# Reading a Nanobody Interface on an HPt Domain, One Swap at a Time

## The starting design and how it sits

The target is a histidine-containing phosphotransfer (HPt) domain protein from Rhodobacterales. HPt domains pass phosphoryl groups along bacterial signalling chains. Everything here, structures and binding outcomes alike, is computed; none of it has been measured.

Target sequence: MEDDQIDRGALRKLLALLGNDPAELEDLLSDYYQDAPDLAQRIVDSAARGDVEALRIASHSLKSNARDFGALRLSDLCADLEKECRAGSPRDPQQAAQAIRLAEETARQALSEIEISGLSAESGD

The binder is a nanobody, numbered sequentially along the chain shown, not by an antibody scheme.

Starting design: QVKLQQSGGGLVQPGGSLRLSCAASESGISILLGGWYRQAPGNQRELVATIGASLKTNYADSVKGRFTISRDNAKNTVYLQMNNLEPGDTAVYYCNLVIKGPDIPIGEYWGQGTQVTVSS

Predicted starting complex, target first:
């Protein structure tokens, strides 16, 4: 629950990379809001049918997207599942997929509550 | 992994034109922000132009009306068309791309630099 917090430092880094233009960060977040639920659904579907390679690929992609936006718990869950898939035998892929689905919903809600205009005012943290 | 390759540049007379190119090596990426910077010897690197994914552009006052930044997303390439060049445009030009991909963390990349010399 505390681990569901968004790393605001990651968002401040993205804002700076985008020339400190809030509209560009908002566009980038809009892409994430469309992509992340689809990736989470692919993880659920791949886990249900036992497709370890599809599961690995989708977990890798959501791990990277989540990390970029500071959704660290979601990224860690995806990294763990990806690692198990690389080893060829995920232990409980359906349970892991459900945890990821819930973490994605939570991270998406947390991201939507962050006011982009307030990111620079949180200097030092 | 991602490498930027600049091309173009060279020696030109005042009033001439040059076109700089900056291509990213990876497929399946998106350029979130493209930019050109320049640095003359002994000076700080300065912003010349930027172009966002929305195609919003910004230019330094010293180049407005003479330089045009553009992008070709199919080629993962950003361009700088430089017209009516002046000796004060002499510098090494660097491209800077902010890049996103499904398997590539969002990050900033710099090209190797391209010399532009406008002879007096």
């Amino acid at each position: 629950m505390e681990d569901d917090q968004i790393d605001r430092g990651a968002l401040r880094k993205l804002l700076a990379l985008l020339g400190n233009d809030p509209a560009e960060l908002e566009d980038l977040l809009s892409d994430y809001y469309q992509d992340a639920p689809d990736l989470a659904q692919r993880i659920v579907d791949s886990a249900a049918r036992g497709d370890v390679e599809a599961l690995r690929i989708a977990s890798h992609s959501l791990k990277s997207n989540a990390r970029d936006f500071g959704a660290l718990r979601l990224s860690d869950l995806c990294a763990d599942l990806e690692k198990e898939c690389r080893a060829g035998s995920p232990r409980d892929p359906q349970q892991a997929a459900q945890a990821i689905r819930l973490a994605e919903e939570t991270a998406r809600q947390a991201l939507s509550e962050i006011e982009i205009s307030g990111l620079s005012a949180e200097s030092g943290d | 992994q991602v490498k930027l390759q600049q091309s173009g540049g060279g020696l030109v007379q005042p009033g001439g034109s040059l076109r700089l190119s900056c291509a990213a090596s990876e497929s399946g990426i998106s350029i979130l922000l493209g930019g050109w910077y320049r640095q003359a010897p002994g000076n700080q690197r300065e912003l010349v132009a930027t172009i966002g994914a929305s195609l919003k552009t910004n230019y330094a006052d010293s180049v407005k009306g003479r330089f045009t930044i553009s992008r070709d997303n199919a080629k993962n390439t950003v361009y700088l068309q430089m017209n009516n060049l002046e000796p004060g445009d002499t510098a090494v030009y660097y491209c800077n791309l902010v890049i996103k991909g499904p398997d590539i963390p969002i990050g900033e990349y710099w090209g190797q630099g391209t010399q532009v010399t406008v002879s007096s």

The target offers a mostly helical face: greasy leucines (L14, L17, L18, L28) ringed by acids (D21, E24, D31, D35, D68). In the starting model, CDR1 lays L32 and L33 on the leucines. In CDR2, S54 hydrogen-bonds to E24 and K56 forms a salt bridge with D21. In CDR3, V98 and I106 add greasy contact, K100 pairs with D31, and D103 reaches H60 and S61. Each round tests a swap, or a pair, on the best design so far: the incumbent.

## Round 1: L33Y

Q: Position 33 sits in CDR1. Should I expect L33Y to leave binding intact, or change it?

A: Change it, for the better, by prediction. The binder's L33 touches only the target's L18; Y33 keeps that contact and adds G19 and E24. The likely reason is that tyrosine is larger and partly polar, so it suits a greasy patch with an acid beside it. The gain comes even though K100 loses its contacts with L28 and D31. Y33 joins the incumbent.

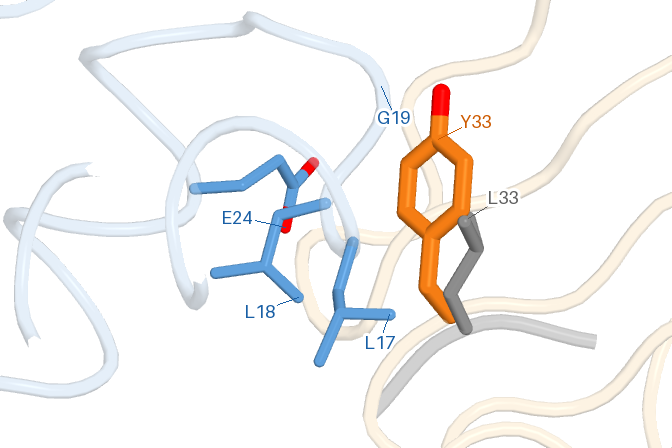
L33Y in close-up, with the old side chain gray, the new one orange and target residues L17, L18, G19 and E24 blue. The close-ups each come from a single predicted structure, whose polar contacts are dashed; some don't hold up in repeat predictions, and the text doesn't count them.

## Round 2: Y33I

Q: Same position, another side chain. Is the Y33I variant an improvement or a regression?

A: A regression, and a large one in the predictions. I33 still meets L18, but the contacts with G19 and E24 vanish, as does the backbone hydrogen bond from the binder's A53 to E24. Isoleucine is probably too small, and has no polar group to offer the acid. Y33 stays.

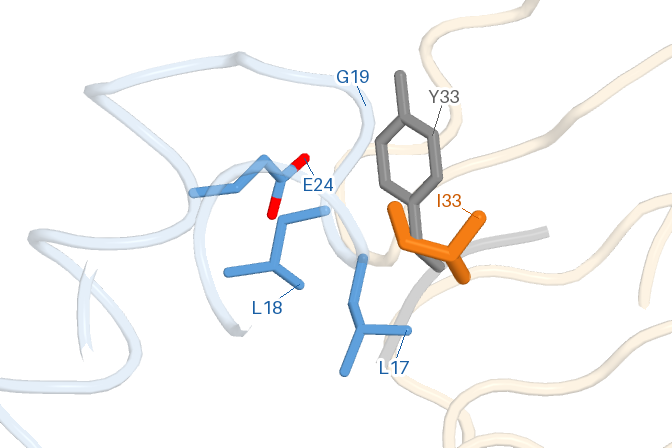
Y33I in close-up, with target residues L17, L18, G19 and E24.

## Round 3: S30K and I104Y

Q: Two swaps arrive together, one in CDR1 and one in CDR3. Is the S30K, I104Y variant a tighter or a looser binder?

A: Tighter, as modelled. S30 has no steady contact with the target, whereas K30 forms a salt bridge with D31. I104 also starts without one, and Y104 only grazes S64. Opposite charges attract, so K30 plausibly helps, but the pair was tested as a unit and the credit can't be divided. Both swaps enter the incumbent.

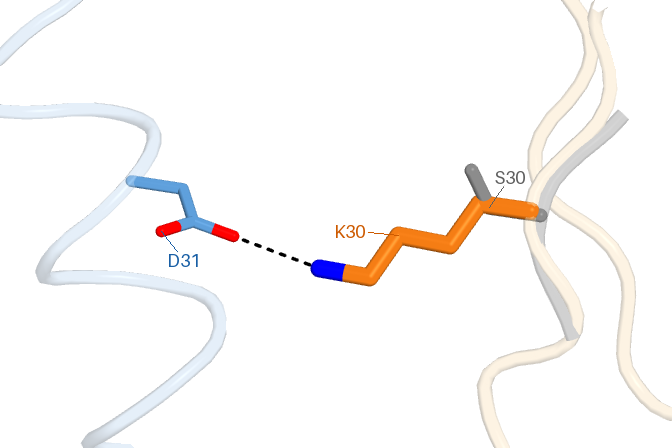
S30K in close-up, with target residue D31.

## Round 4: K100T

Q: What's the verdict on K100T, in CDR3: a help, a hindrance, or neither?

A: A hindrance, and predicted to be a severe one. In this incumbent, K100 hydrogen-bonds to the target's N65. T100 loses that bond and makes only slight contact with D68. Threonine is shorter and uncharged, which may leave it unable to serve this acidic, polar neighborhood. K100 stays.

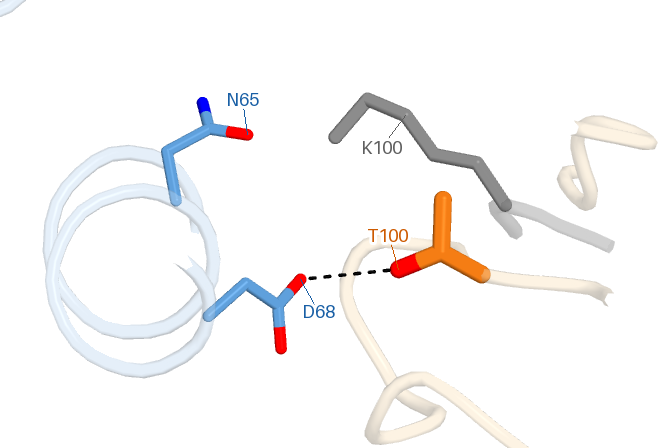
K100T in close-up, with target residues N65 and D68.

## Round 5: K30N and S54I

Q: Should I expect K30N, S54I to leave binding intact, or change it?

A: Leave it about intact, the model suggests. N30 gives up the salt bridge with D31 and finds no steady replacement. In CDR2, S54 hydrogen-bonds to E24; I54 instead lies against A23, E24 and D27, with a backbone hydrogen bond to E24. Perhaps the new greasy contact offsets the lost charge pair, though the two effects weren't separated. The incumbent is unchanged.

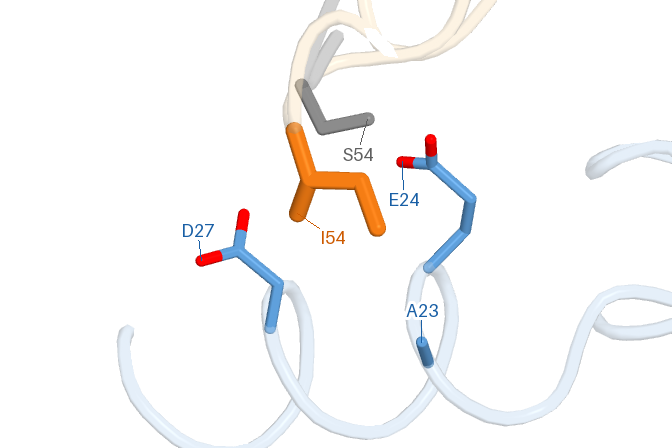
S54I in close-up, with target residues A23, E24 and D27.

## Round 6: L32F

Q: L32 is the CDR1 leucine resting on the target's L28. In terms of binding, is L32F an improvement or a regression?

A: A regression, again predicted to be large. F32 keeps L28 and adds D31, while Y33 regains E24 and I106 regains L28. The contact list looks richer, so it doesn't explain the loss. One possible reason is that the bulkier ring fits poorly. L32 stays.

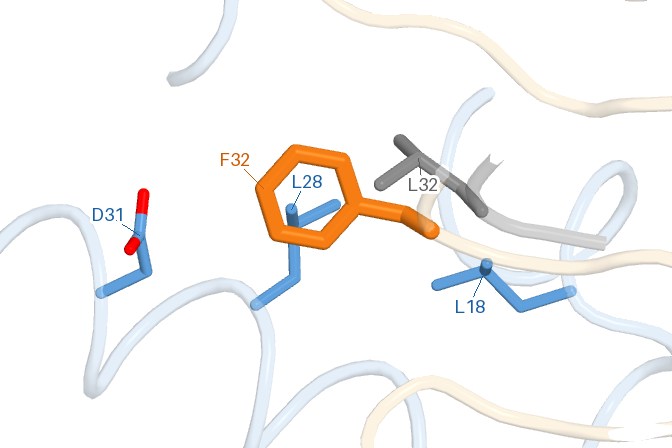
L32F in close-up, with target residues L18, L28 and D31.

## Round 7: L32M

Q: Now a flexible, unbranched side chain at the same place. Is L32M tighter or looser than the incumbent?

A: Looser, by prediction, though not as drastically as the phenylalanine version. M32 still covers L28, and Y33 and I106 gain the same contacts as before. The contacts don't account for the drop; methionine's floppiness may carry a cost. L32 stays.

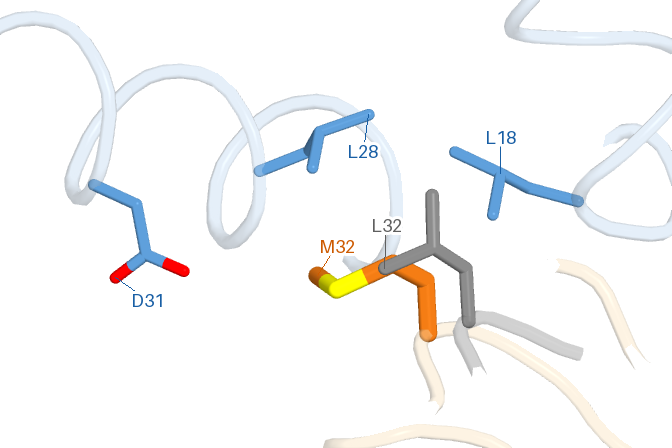
L32M in close-up, with target residues L18, L28 and D31.

## Round 8: P105S

Q: Your verdict on P105S, in CDR3: a help, a hindrance, or neither?

A: A help, according to the model. Both P105 and S105 make only marginal contact with S64 and D68. The visible change is next door: K100 trades its hydrogen bond with N65 for salt bridges with D31 and D35, and Y33 touches E24 again. Proline is rigid, so serine may let the loop settle differently. S105 joins the incumbent.

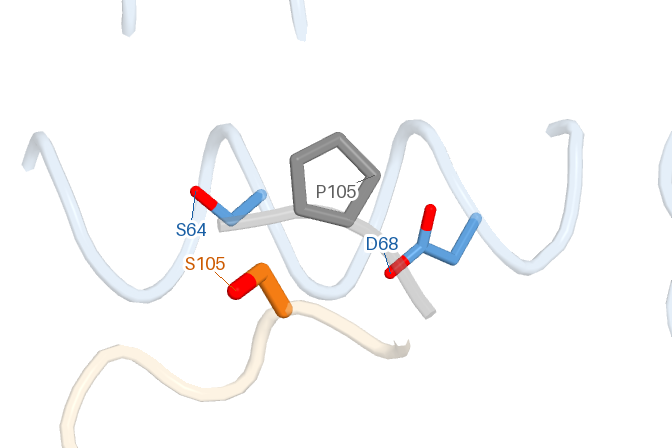
P105S in close-up, with target residues S64 and D68.

## Round 9: I106Y

Q: I106 touches L14, L28 and D68, and its backbone hydrogen-bonds to D68. Should I expect I106Y to leave binding intact, or change it?

A: Change it, for the worse, and by a wide predicted margin. Y106 keeps all of those contacts and adds F69, while Y33 gains a hydrogen bond to the backbone of L18. The one listed loss is S54's hydrogen bond to E24, which seems too little to explain the result. Tyrosine's extra bulk may strain the fit. I106 stays.

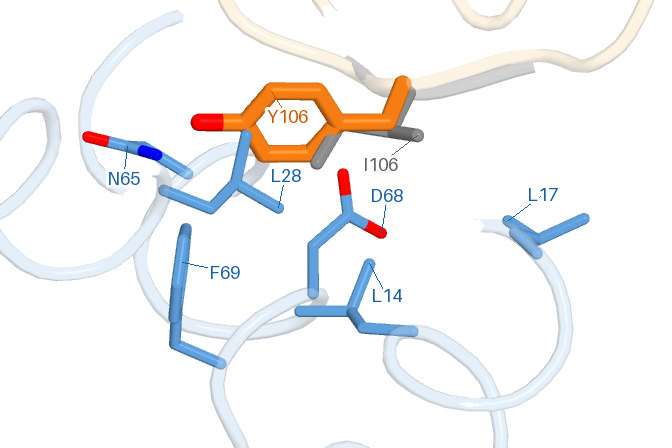
I106Y in close-up, with target residues L14, L17, L28, N65, D68 and F69.

## Round 10: K100Y

Q: Is the K100Y variant an improvement or a regression over the incumbent?

A: Neither; it is predicted to perform on par. K100's salt bridges with D31 and D35 give way to Y100 lying against D31 and hydrogen-bonding to D35 and N65. Elsewhere D103 loses H60, while K30 picks up D27. Tyrosine can bond to acids without a charge, which may be why little changes. K100 stays.

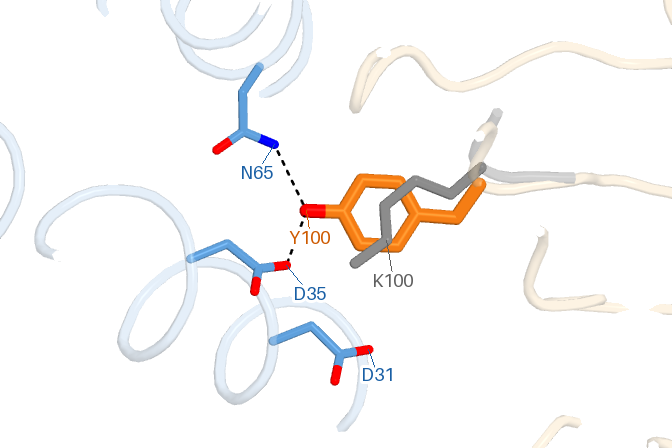
K100Y in close-up, with target residues D31, D35 and N65.

## Round 11: D103G

Q: Is D103G, in CDR3, tighter or looser than the incumbent?

A: Looser, the predictions say. D103 contacts H60 and hydrogen-bonds to it; G103 keeps only a backbone hydrogen bond there. K100 also drops D31 and D35 for N65, and Y104 loses D35. Glycine has no side chain to hold the histidine, a likely part of the cost. D103 stays.

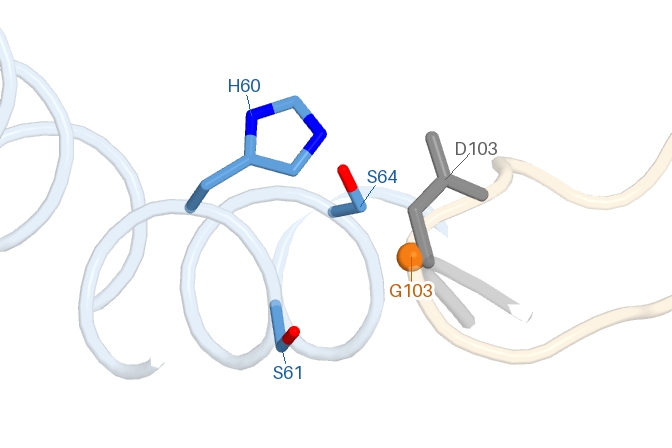
D103G in close-up, with target residues H60, S61 and S64.

## Round 12: K100T and S105H

Q: K100T returns, now beside S105H. A help, a hindrance, or neither?

A: Neither, really, as computed. T100 has no steady contact, so both salt bridges disappear. H105 grazes S64 and D68 just as S105 does, and I106 gains F69. The contacts don't show why threonine is tolerated here and not in round 4; the surrounding loop differs, and the two swaps weren't separated. The incumbent holds.

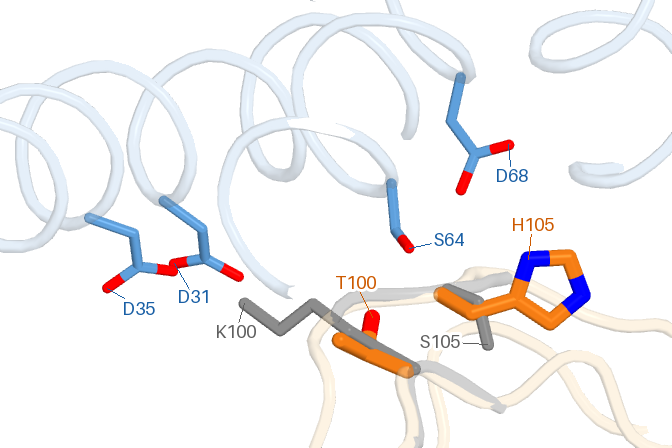
K100T and S105H in close-up, with target residues D31, D35, S64 and D68.

## Round 13: G52S and Y104H

Q: Should I expect G52S, Y104H to leave binding intact, or change it?

A: Leave it roughly intact, by prediction. In CDR2, G52 only grazes E24, while S52 contacts it and hydrogen-bonds to it. In CDR3, Y104 lies against D35, L39, S61 and N65; H104 keeps all but S61. K100 loses D31, and Y33 and A53 lose E24. Serine's new polar contact may balance these losses. The incumbent is unchanged.

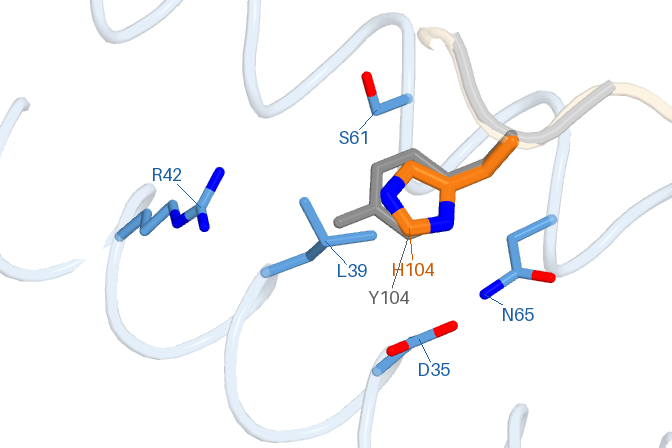
Y104H in close-up, with target residues D35, L39, R42, S61 and N65.

## Round 14: G52K and Y104H

Q: The same histidine, but lysine at 52. Is this variant an improvement or a regression?

A: A regression in the predictions. K52 contacts D21 and E24 and forms a salt bridge with D21, yet Y33 loses E24, K100 loses D31 and I106 loses L28. Since H104 is shared with round 13, lysine looks worse than serine here. D21 already has K56, so a second positive charge may add little. G52 and Y104 stay.

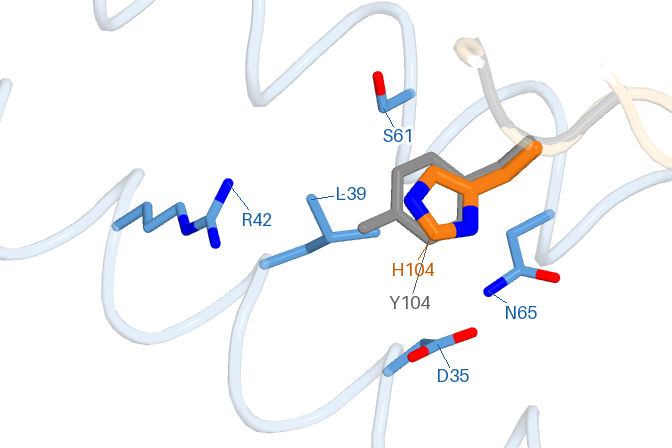
Y104H in close-up, with target residues D35, L39, R42, S61 and N65.

## Round 15: A53I

Q: A53 sits in CDR2, its backbone hydrogen-bonded to E24. Is A53I tighter or looser?

A: Looser, as modelled. I53 keeps that hydrogen bond and adds greasy contact with D27 and L28, so the contacts don't explain the loss. The larger side chain may simply crowd the site. A53 stays.

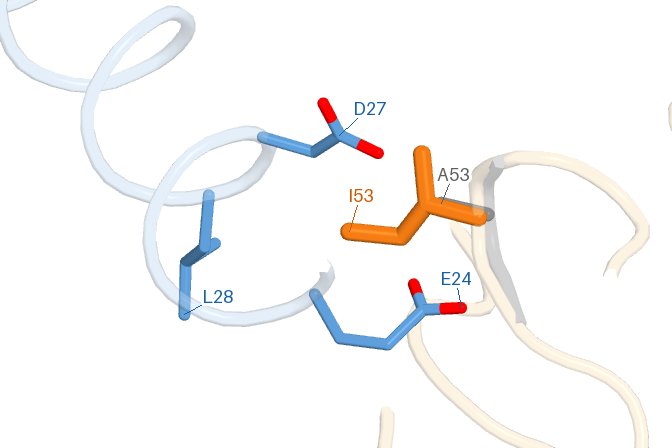
A53I in close-up, with target residues E24, D27 and L28.

## Round 16: S105R

Q: And S105R: a help, a hindrance, or neither?

A: Neither; predicted affinity matches the incumbent's. S105's slight touches on S64 and D68 give way to R105 sitting near the target's R67. Like charges repel, which may be why arginine's greater reach brings no gain. S105 stays.

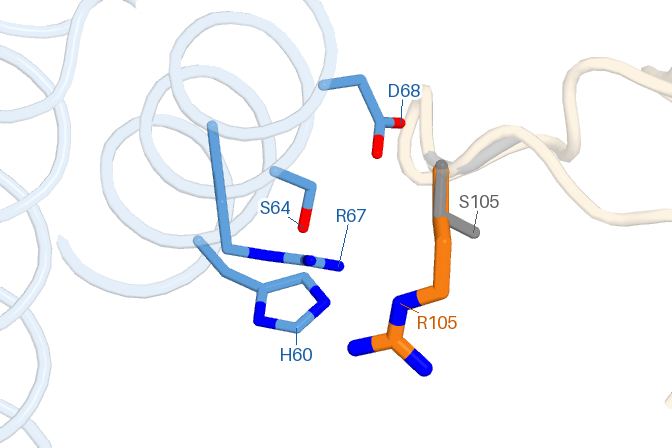
S105R in close-up, with target residues H60, S64, R67 and D68.

## The design that remains

The overall best is the round 8 incumbent, carrying L33Y, S30K, I104Y and P105S. It is predicted to bind far better than the starting design.

Final design: QVKLQQSGGGLVQPGGSLRLSCAASESGIKILYGGWYRQAPGNQRELVATIGASLKTNYADSVKGRFTISRDNAKNTVYLQMNNLEPGDTAVYYCNLVIKGPDYSIGEYWGQGTQVTVSS

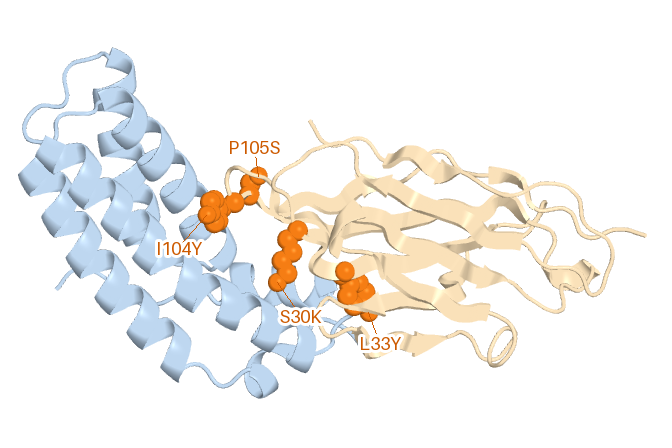
The whole final complex, with the target pale blue, the binder pale orange and the side chains that differ from the start as orange spheres.

## What this target wants from a binder

The predictions favor a snug greasy core. Position 32 wants leucine over L28, and 106 wants isoleucine among L14, L28 and D68; every replacement tried at either was predicted to be worse. Position 33 favors tyrosine, which spans L18, G19 and E24, over leucine or isoleucine. Position 53 favors small alanine over isoleucine.

Around that core, the acids and H60 invite polar partners. Aspartate at 103 is favored over glycine. At 100, lysine and tyrosine come out level, while threonine fares badly in one setting and evenly in another, alongside S105H. K30 and Y104 arrived together in a winning pair, so their separate worth is unsettled. At 105, serine is favored over proline, and arginine matches it. K56, V98 and E108 also make contacts in the final model, but no swap tested them.

What to avoid, on these predictions, is bulk at 32, 53 and 106, and lysine at 52, even where it adds contacts. Several losing swaps gained contacts, so a longer contact list is not by itself a sign of a better binder.